The starting design is a 92-residue helical minibinder, modelled against a DUF3846 domain-containing protein.

Target sequence: MGHTPGALLITPEADIVPIDLPANSHERLTVMRSVIRCARVDVVALTSQMDMWLDDEGIYNHPVNKLASLLAVRFGFTHQPYHGPVLLTGGADNDGETVPLTKDKIVALLTSITDLL

Starting design: MTRREREDDLAFEIAQQMLVIARAMMEEARRIAGDPERQRELAELRRRLQELKDEFKRRLKGEDGEDGPTYEEILEDVRELLRELEEFKRRR

The two are predicted to dock like this:
């Protein structure tokens, strides 16, 4: 059995990459900035249990992410396109720390993404 | 490894492989846009992917019939579809 990663990266090139985020908050933020390619992250709470992280200045730094934008529409976010790589994670725990996606959430996301292609 | 853990791993693998196939089909559809016969062949492969997706979704919901495929059987069919897509891509 392999380790199930707790996050899913979607790039503007339509690459879909499982990401294993560190438990340590500082290390986790460093990884997030690296995979999103940004200095400052922003978050869109798609549900109470799922966050979408992206470049705070993505409109200036990155192309539109069509796949992520279409996915966001399925969660009711219909008024703006999203830019750049996006990272899907679980929501926040009681201490405000990012929770990894559970395996069933990752399977559901991959299946939904497959439906958009 | 428990049965639940094994099934979770299989479900994850199936979802990943279906995504690989769907992306490859999208790329191939662009390559063959001017070839109606090849488009029809690709559409048949897409129909088969849709059937597998529907069965997988039923199993995830616990709505599969007693005689429905196991996760192992779905994965084998997904892998065979990928092999057929790769063969399709090699034909010119």
């Amino acid at each position: 059995m392999g380790h199930t990663p707790g996050a899913l990266l979607i790039t503007p090139e339509a690459d879909i990459v499982p990401i294993d985020l560190p438990a340590n908050s500082h290390e986790r933020l460093t990884v997030m900035r690296s995979v999103i390619r940004c200095a400052r992250v922003d978050v869109v709470a798609l549900t109470s249990q799922m966050d979408m992280w992206l470049d705070d200045e993505g409109i200036y730094n990155h192309p539109v992410n069509k796949l992520a934008s279409l996915l966001a529409v399925r969660f009711g976010f219909t008024h703006q396109p999203y830019h750049g790589p996006v990272l899907l994670t679980g929501g926040a725990d009681n201490d405000g720390e990012t929770v990894p996606l559970t395996k069933d959430k990752i399977v559901a996301l991959l299946t939904s993404i497959t439906d958009l292609l | 490894m428990t049965r639940r853990e094994r099934e979770d791993d299989l479900a994850f693998e199936i979802a990943q492989q279906m995504l690989v196939i769907a992306r490859a089909m999208m790329e191939e559809a662009r390559r063959i846009a001017g070839d109606p016969e090849r488009q029809r062949e690709l559409a048949e492969l897409r129909r088969r992917l849709q059937e597998l997706k529907d069965e997988f979704k039923r199993r995830l919901k616990g709505e599969d019939g007693e005689d429905g495929p196991t996760y192992e059987e779905i994965l084998e069919d997904v892998r065979e579809l990928l092999r057929e897509l790769e063969e399709f891509k090699r034909r010119r």

Binder helix 1 lays F12, A15, L19 and A22 along a hydrophobic surface that includes target I16, I106, V107, L110 and L117. Salt bridges flank this row, from binder D9 to target K103 and from binder R23 to target D15. On helix 2, F56 and L60 cover target V107, while K53 and K57 pair with target D115.

All structures and binding outcomes here are computed, with no experimental measurement behind them. Each variant is made from, and compared with, the best design so far, called the parent.

## Variant 1: A11L

A11L gives a poorer predicted binder. The alanine, on helix 1, only grazes target V107. Leucine reaches target L110, but the binder shifts: A15 loses its own contact with that residue, and the salt bridge to target K103 passes from binder D9 to E7 and D8. The added bulk seems to unsettle the helix.

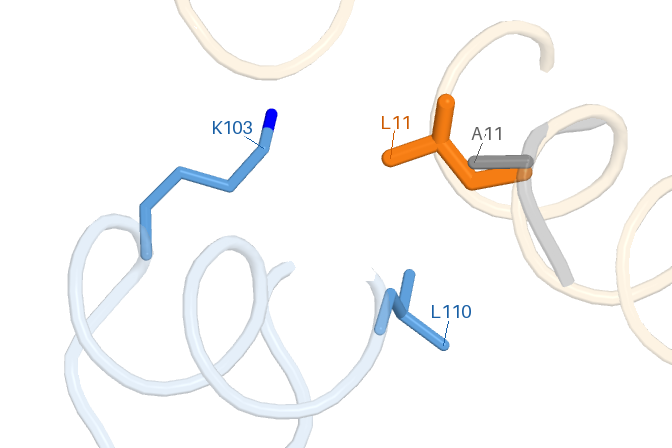
A11L with the parent laid onto the new pose, showing the old side chain in gray, the new one in orange, and target K103 and L110 in blue. Only one of the repeated predictions is pictured each time, with dashes for its possible hydrogen bonds; a bond that most other predictions lack is treated as absent in the text.

## Variant 2: A11I

With A11I, the design is a far poorer predicted binder. Isoleucine hardly reaches target L110, and the pose moves again. Binder D8 and D9 lose their contacts with target K103, and R23 its hydrogen bond to the target A14 backbone. A side chain that branches close to the helix may be even harder to fit here than leucine.

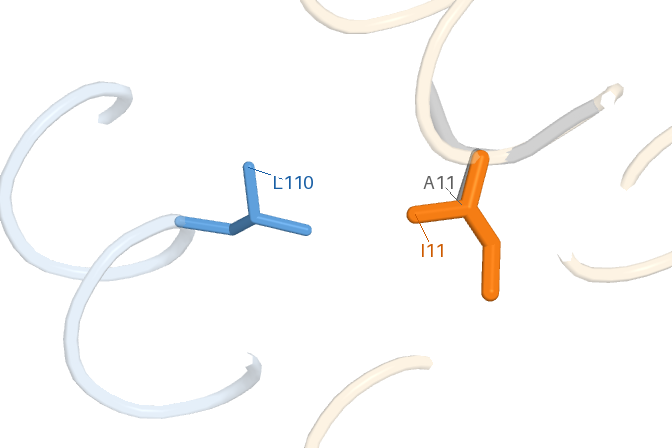
A11I beside target L110, with the parent laid onto the new pose.

## Variant 3: F12W + M26V

F12W + M26V makes a much poorer predicted binder. Tryptophan keeps target I106 and L110 but trades P5 and V107 for L8 and P18. Farther along helix 1, the short valine loses methionine's contact with target L117. Either change in hydrophobic packing could be responsible.

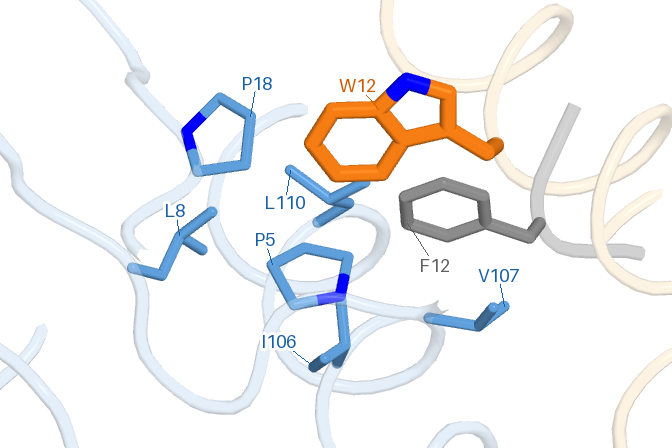
F12W among target P5, L8, P18, I106, V107 and L110.

## Variant 4: E5W

E5W leaves predicted binding about the same. Glutamate, early in helix 1, only brushes target K103, whereas tryptophan rests against target G2 and H3. In the shifted pose, binder F12 gains target L8 and P18, and binder Q16 bonds to the target A14 backbone. Binder D8 and D9 release target K103, however, and A15 leaves target L110. Gains and losses appear to cancel, and the mutation is not kept.

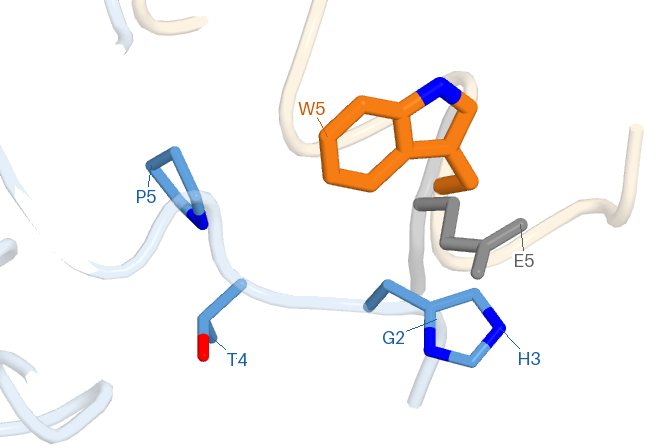
E5W near target G2, H3, T4 and P5, with the parent laid onto the new pose.

## Variant 5: L19H

A far poorer predicted binder results from L19H. In the parent, this helix 1 leucine lies against target I16. The variant cannot be placed reliably, so its contacts are unknown, but a polar ring plausibly suits this hydrophobic spot less well.

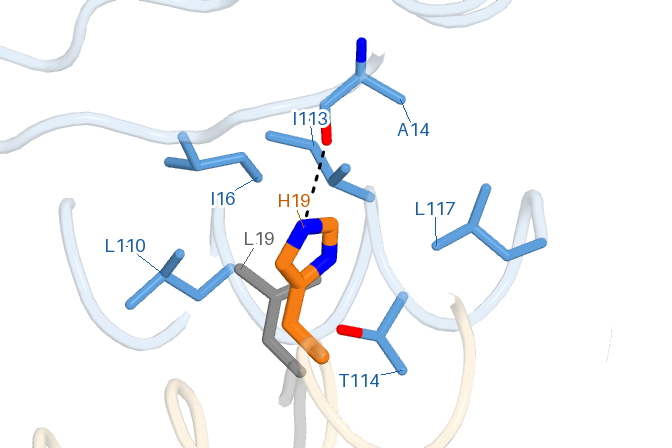
L19H with target A14, I16, L110, I113, T114 and L117.

## Variant 6: A22V

The A22V variant is a poorer predicted binder. Alanine sits snugly against target L117, yet the larger valine scarcely meets it. The binder shifts, and although D8 gains polar contacts with target T4 and K103, the D9 salt bridge, the A15 contact with target L110 and the R23 bond to the target backbone all disappear. A small residue probably lets helix 1 lie closer.

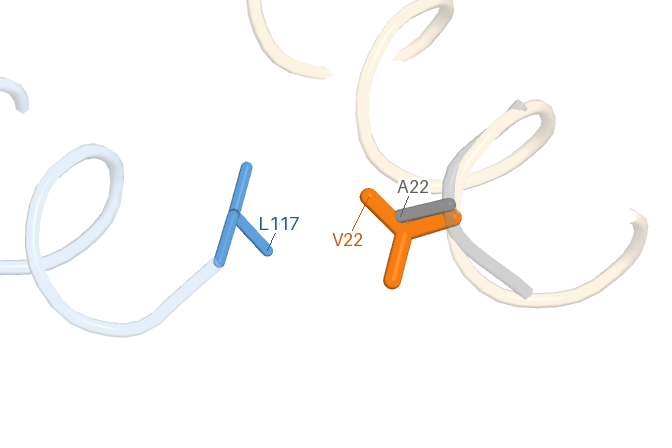
A22V beside target L117, with the parent laid onto the new pose.

## Variant 7: D9F

D9F yields a much poorer predicted binder. The aspartate on helix 1 pairs with target K103, while phenylalanine only skims target G2. Binder F12 picks up target T4, but that apparently cannot offset replacing a charge pair with a ring that has little to rest on.

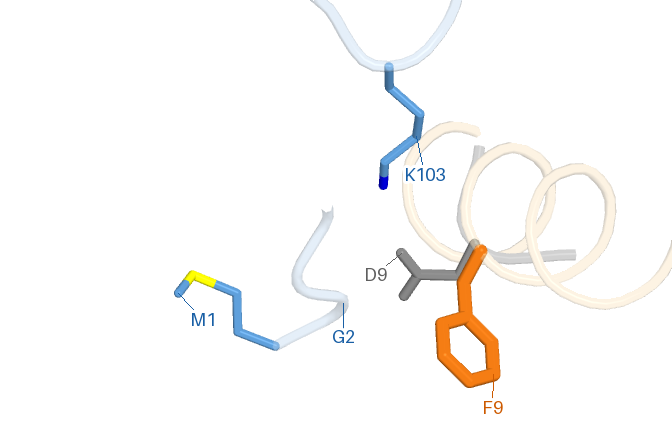
D9F with target M1, G2 and K103.

## Variant 8: D9N + F12A

Together, D9N + F12A produce a far poorer predicted binder. No dependable pose emerges. Asparagine removes the charge that pairs with target K103, and alanine removes the ring that covers target P5, I106, V107 and L110. Both losses could matter, and their effects cannot be separated.

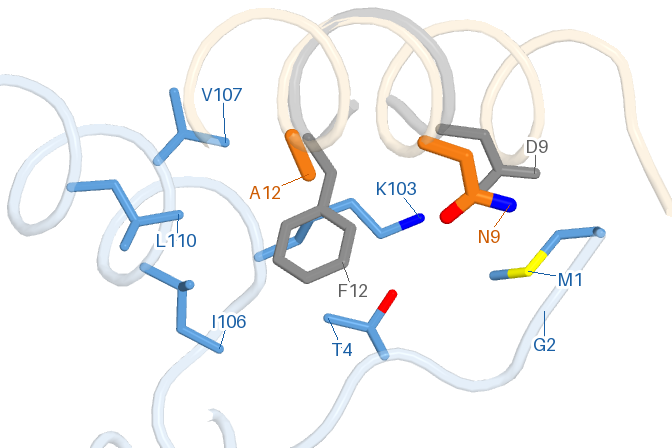
D9N + F12A laid onto the parent's pose, near target K103, I106, V107 and L110.

## Variant 9: M18Q

M18Q gives a better predicted binder and becomes the parent. Methionine and glutamine alike make only glancing contact with target T114, though the neighboring binder L19 now settles against it. A polar amide may suit this rim position on helix 1, but the contacts explain little of the gain.

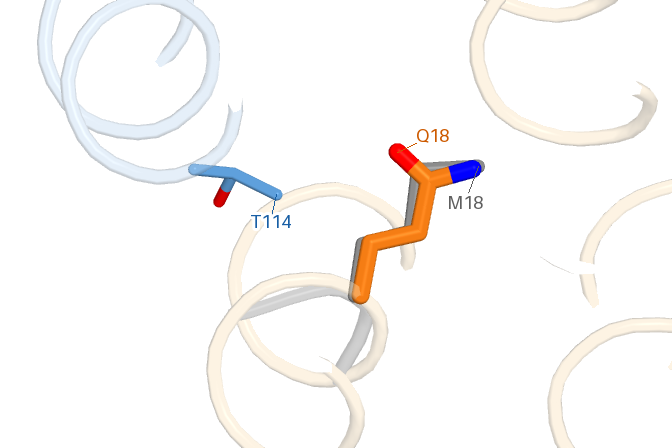
M18Q beside target T114.

## Variant 10: F56M

F56M turns the new parent into a far poorer predicted binder. Phenylalanine on helix 2 presses against target V107, and methionine keeps only a trace of that contact. Both are hydrophobic, so the breadth and rigidity of the ring are probably what count.

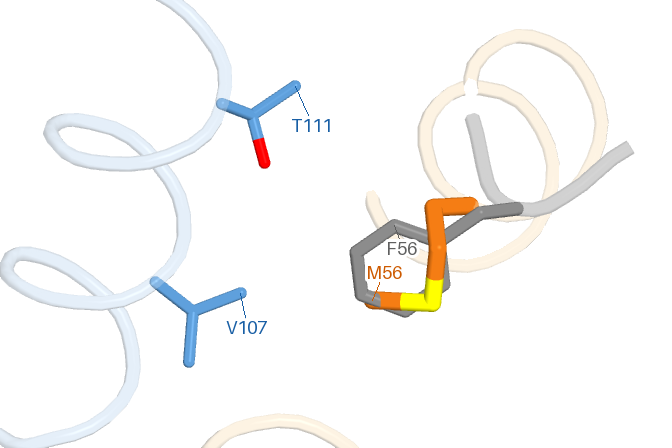
F56M with target V107 and T111.

## Variant 11: A11G + L19H

The A11G + L19H variant is a much poorer predicted binder. Glycine, like alanine, hardly engages target V107. Histidine keeps target I16, adds L117, and hydrogen-bonds to T114 and the A14 backbone. Meanwhile, binder R23 moves its backbone bond from target A14 to E13, binder K53 loses target T114, and binder D8 comes near the like-charged target D104.

Since L19H also fares badly alone, histidine is a likely contributor despite its new hydrogen bonds. Glycine may also destabilize the helix.

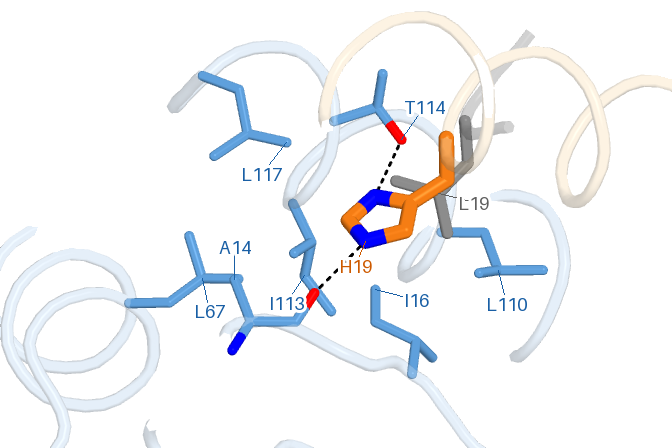
L19H among target A14, I16, L110, I113, T114 and L117.

## Variant 12: L19V

L19V makes a poorer predicted binder. Valine retains target I16 but exchanges T114 for L110, and binder R23 gains contact with target A14. Losing target T114 may be costly in this parent, though the contacts do not settle the cause.

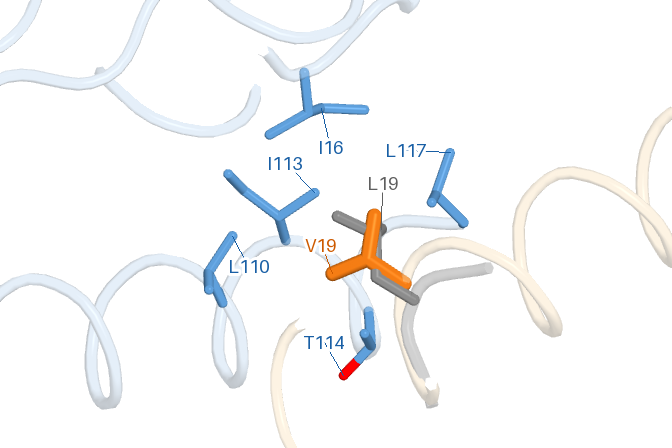
L19V with target I16, L110, I113, T114 and L117.

## Variant 13: A15R

With A15R comes a far poorer predicted binder. The alanine points from helix 1 directly at target V107 and L110. The variant has no trustworthy placement, which suggests that this tight, nonpolar site cannot house a long, charged side chain.

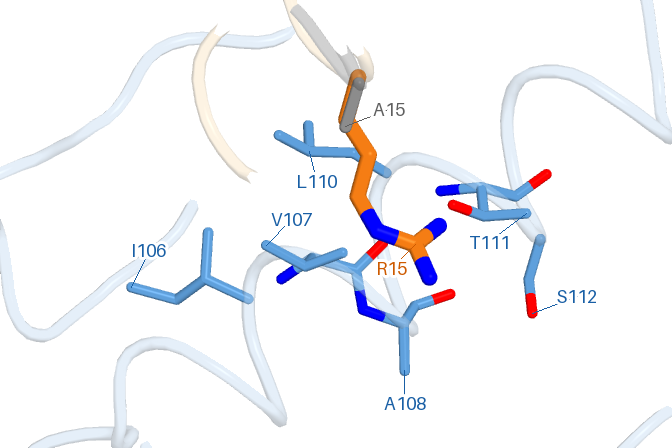
A15R laid onto the parent's pose, near target I106, V107, L110 and T111.

## Variant 14: R23K + L82R

R23K + L82R is a better predicted binder, and both mutations are carried forward. Lysine preserves arginine's salt bridge to target D15 and its hydrogen bond to the target A14 backbone, and also nestles against A14. Binder position 82, on helix 3, has no lasting target contact before or after. The gain could come from the fit of the lysine or from an indirect effect of R82 on the binder itself.

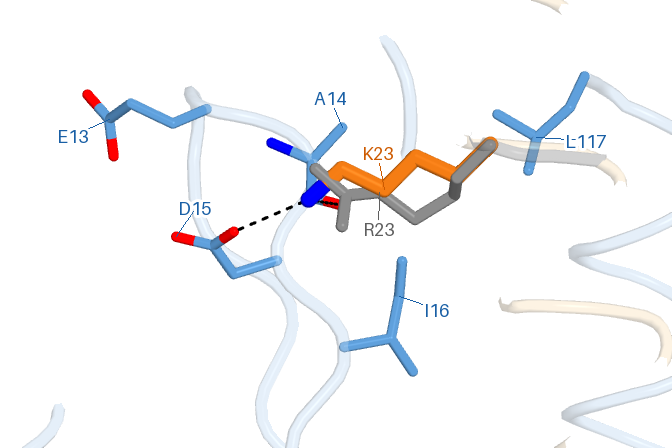
R23K with target E13, A14, D15, I16 and L117.

## Variant 15: A15L + F56L

Combining A15L + F56L gives a much poorer predicted binder. Binder L15 contacts target V107 and L110, where this parent's alanine contacts only L110, but binder L56 no longer holds target V107. Binder F12 loses that valine too, K23 loses its bond to the target backbone, and K53 swaps its salt bridge with target D115 for a bond to the target T114 backbone. Crowding on helix 1 and a gap on helix 2 are both plausible causes.

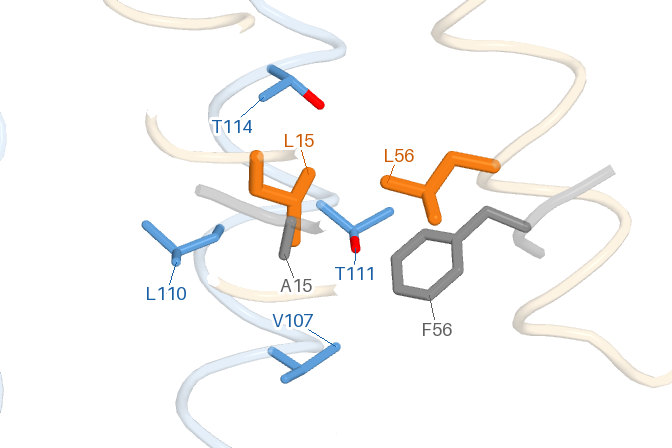
A15L + F56L with target V107, L110, T111 and T114.

## Variant 16: L19V + K53N

L19V + K53N produces a better predicted binder, which becomes the parent. Valine keeps target I16 and trades T114 for L110 and I113. On helix 2, asparagine replaces lysine's salt bridge to target D115 with a hydrogen bond, stays against target T114, and adds both packing and a backbone hydrogen bond at target T111. Binder A22, R46 and L49 also engage target T114.

Valine alone is unfavorable in an earlier parent, so the benefit may depend on N53 and on other residues covering target T114. K53N is not tested alone, however.

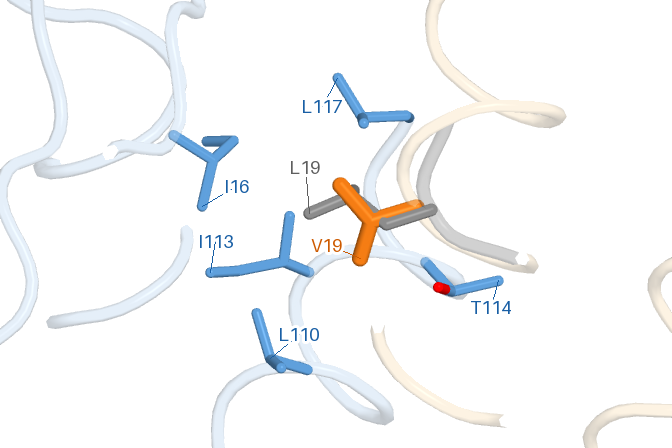
L19V among target I16, L110, I113, T114 and L117.

## Variant 17: A15K

A15K results in a far poorer predicted binder. The parent's alanine fits against target V107 and L110, while the lysine variant cannot be positioned with confidence. As with arginine, length and charge both seem ill suited to this site.

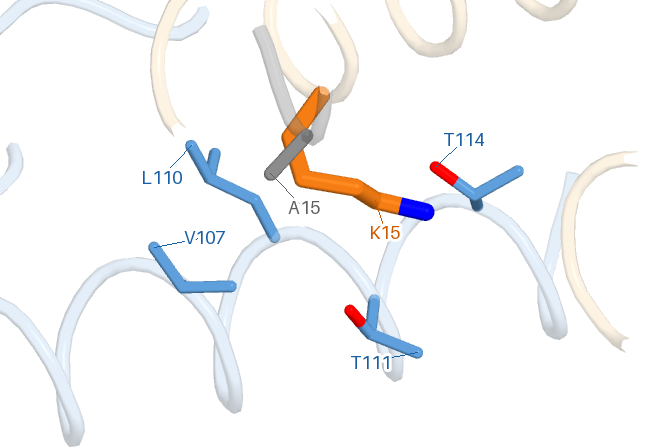
A15K with target V107, L110, T111 and T114.

## Variant 18: Q50N + N53R

Q50N + N53R is a poorer predicted binder. Shortening binder Q50 removes its hydrogen bond to target D115. Arginine forms a salt bridge with that aspartate but gives up asparagine's contacts with target T111. Binder L49 leaves target T114, and binder R46 moves its backbone bond from target T114 to L117. Although binder D54 no longer sits near the like charge of target D115, the parent's compact hydrogen-bond network seems to be worth more. Neither mutation can be singled out.

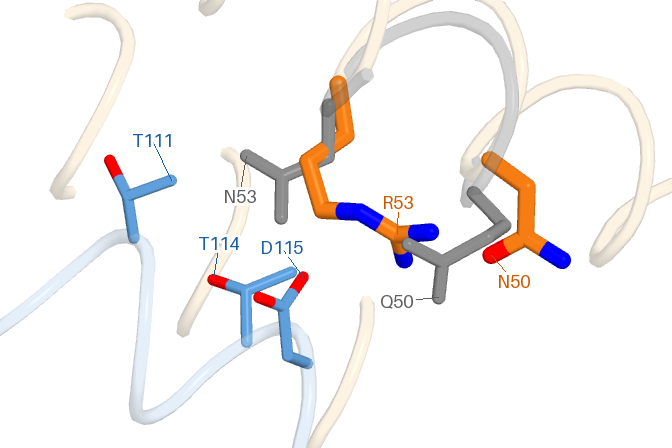
Q50N + N53R with target T111, T114 and D115.

## The resulting design

The best design is variant 16, which carries M18Q + L19V + R23K + K53N + L82R. It is a far better predicted binder than the start, and its interface is modelled with confidence.

Final sequence: MTRREREDDLAFEIAQQQVVIAKAMMEEARRIAGDPERQRELAELRRRLQELNDEFKRRLKGEDGEDGPTYEEILEDVRELRRELEEFKRRR

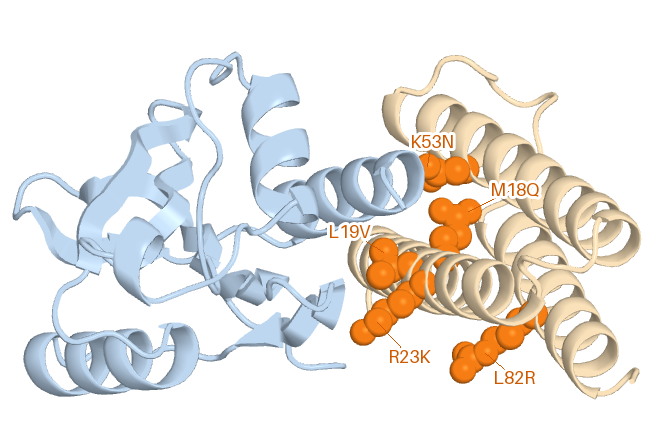
The final complex, with the target in pale blue, the binder in pale orange, and side chains that differ from the start as orange spheres.

## What this target wants

The predictions favor a closely fitted hydrophobic center, with binder F12 and F56 both meeting target V107 and binder L60 alongside. Alanine is preferred at binder positions 11, 15 and 22. Position 19 suits an aliphatic side chain against target I16: leucine, or valine when accompanied by N53.

Around that center, they favor polar partners: binder D9 for target K103, binder K23 for target A14 and D15, and glutamine at the rim at position 18. On helix 2, R46, Q50, N53 and K57 engage the target's T111, T114 and D115 patch.

The changes to avoid, by these predictions, are enlarging the close-set alanines, placing a long positive side chain at 15 or histidine at 19, and giving up the charge at 9 or the phenylalanine at 56. Replacing F12 also looks unfavorable, though it changes only alongside other mutations. A new contact is seldom predicted to help when it costs the binder its existing seat on the target.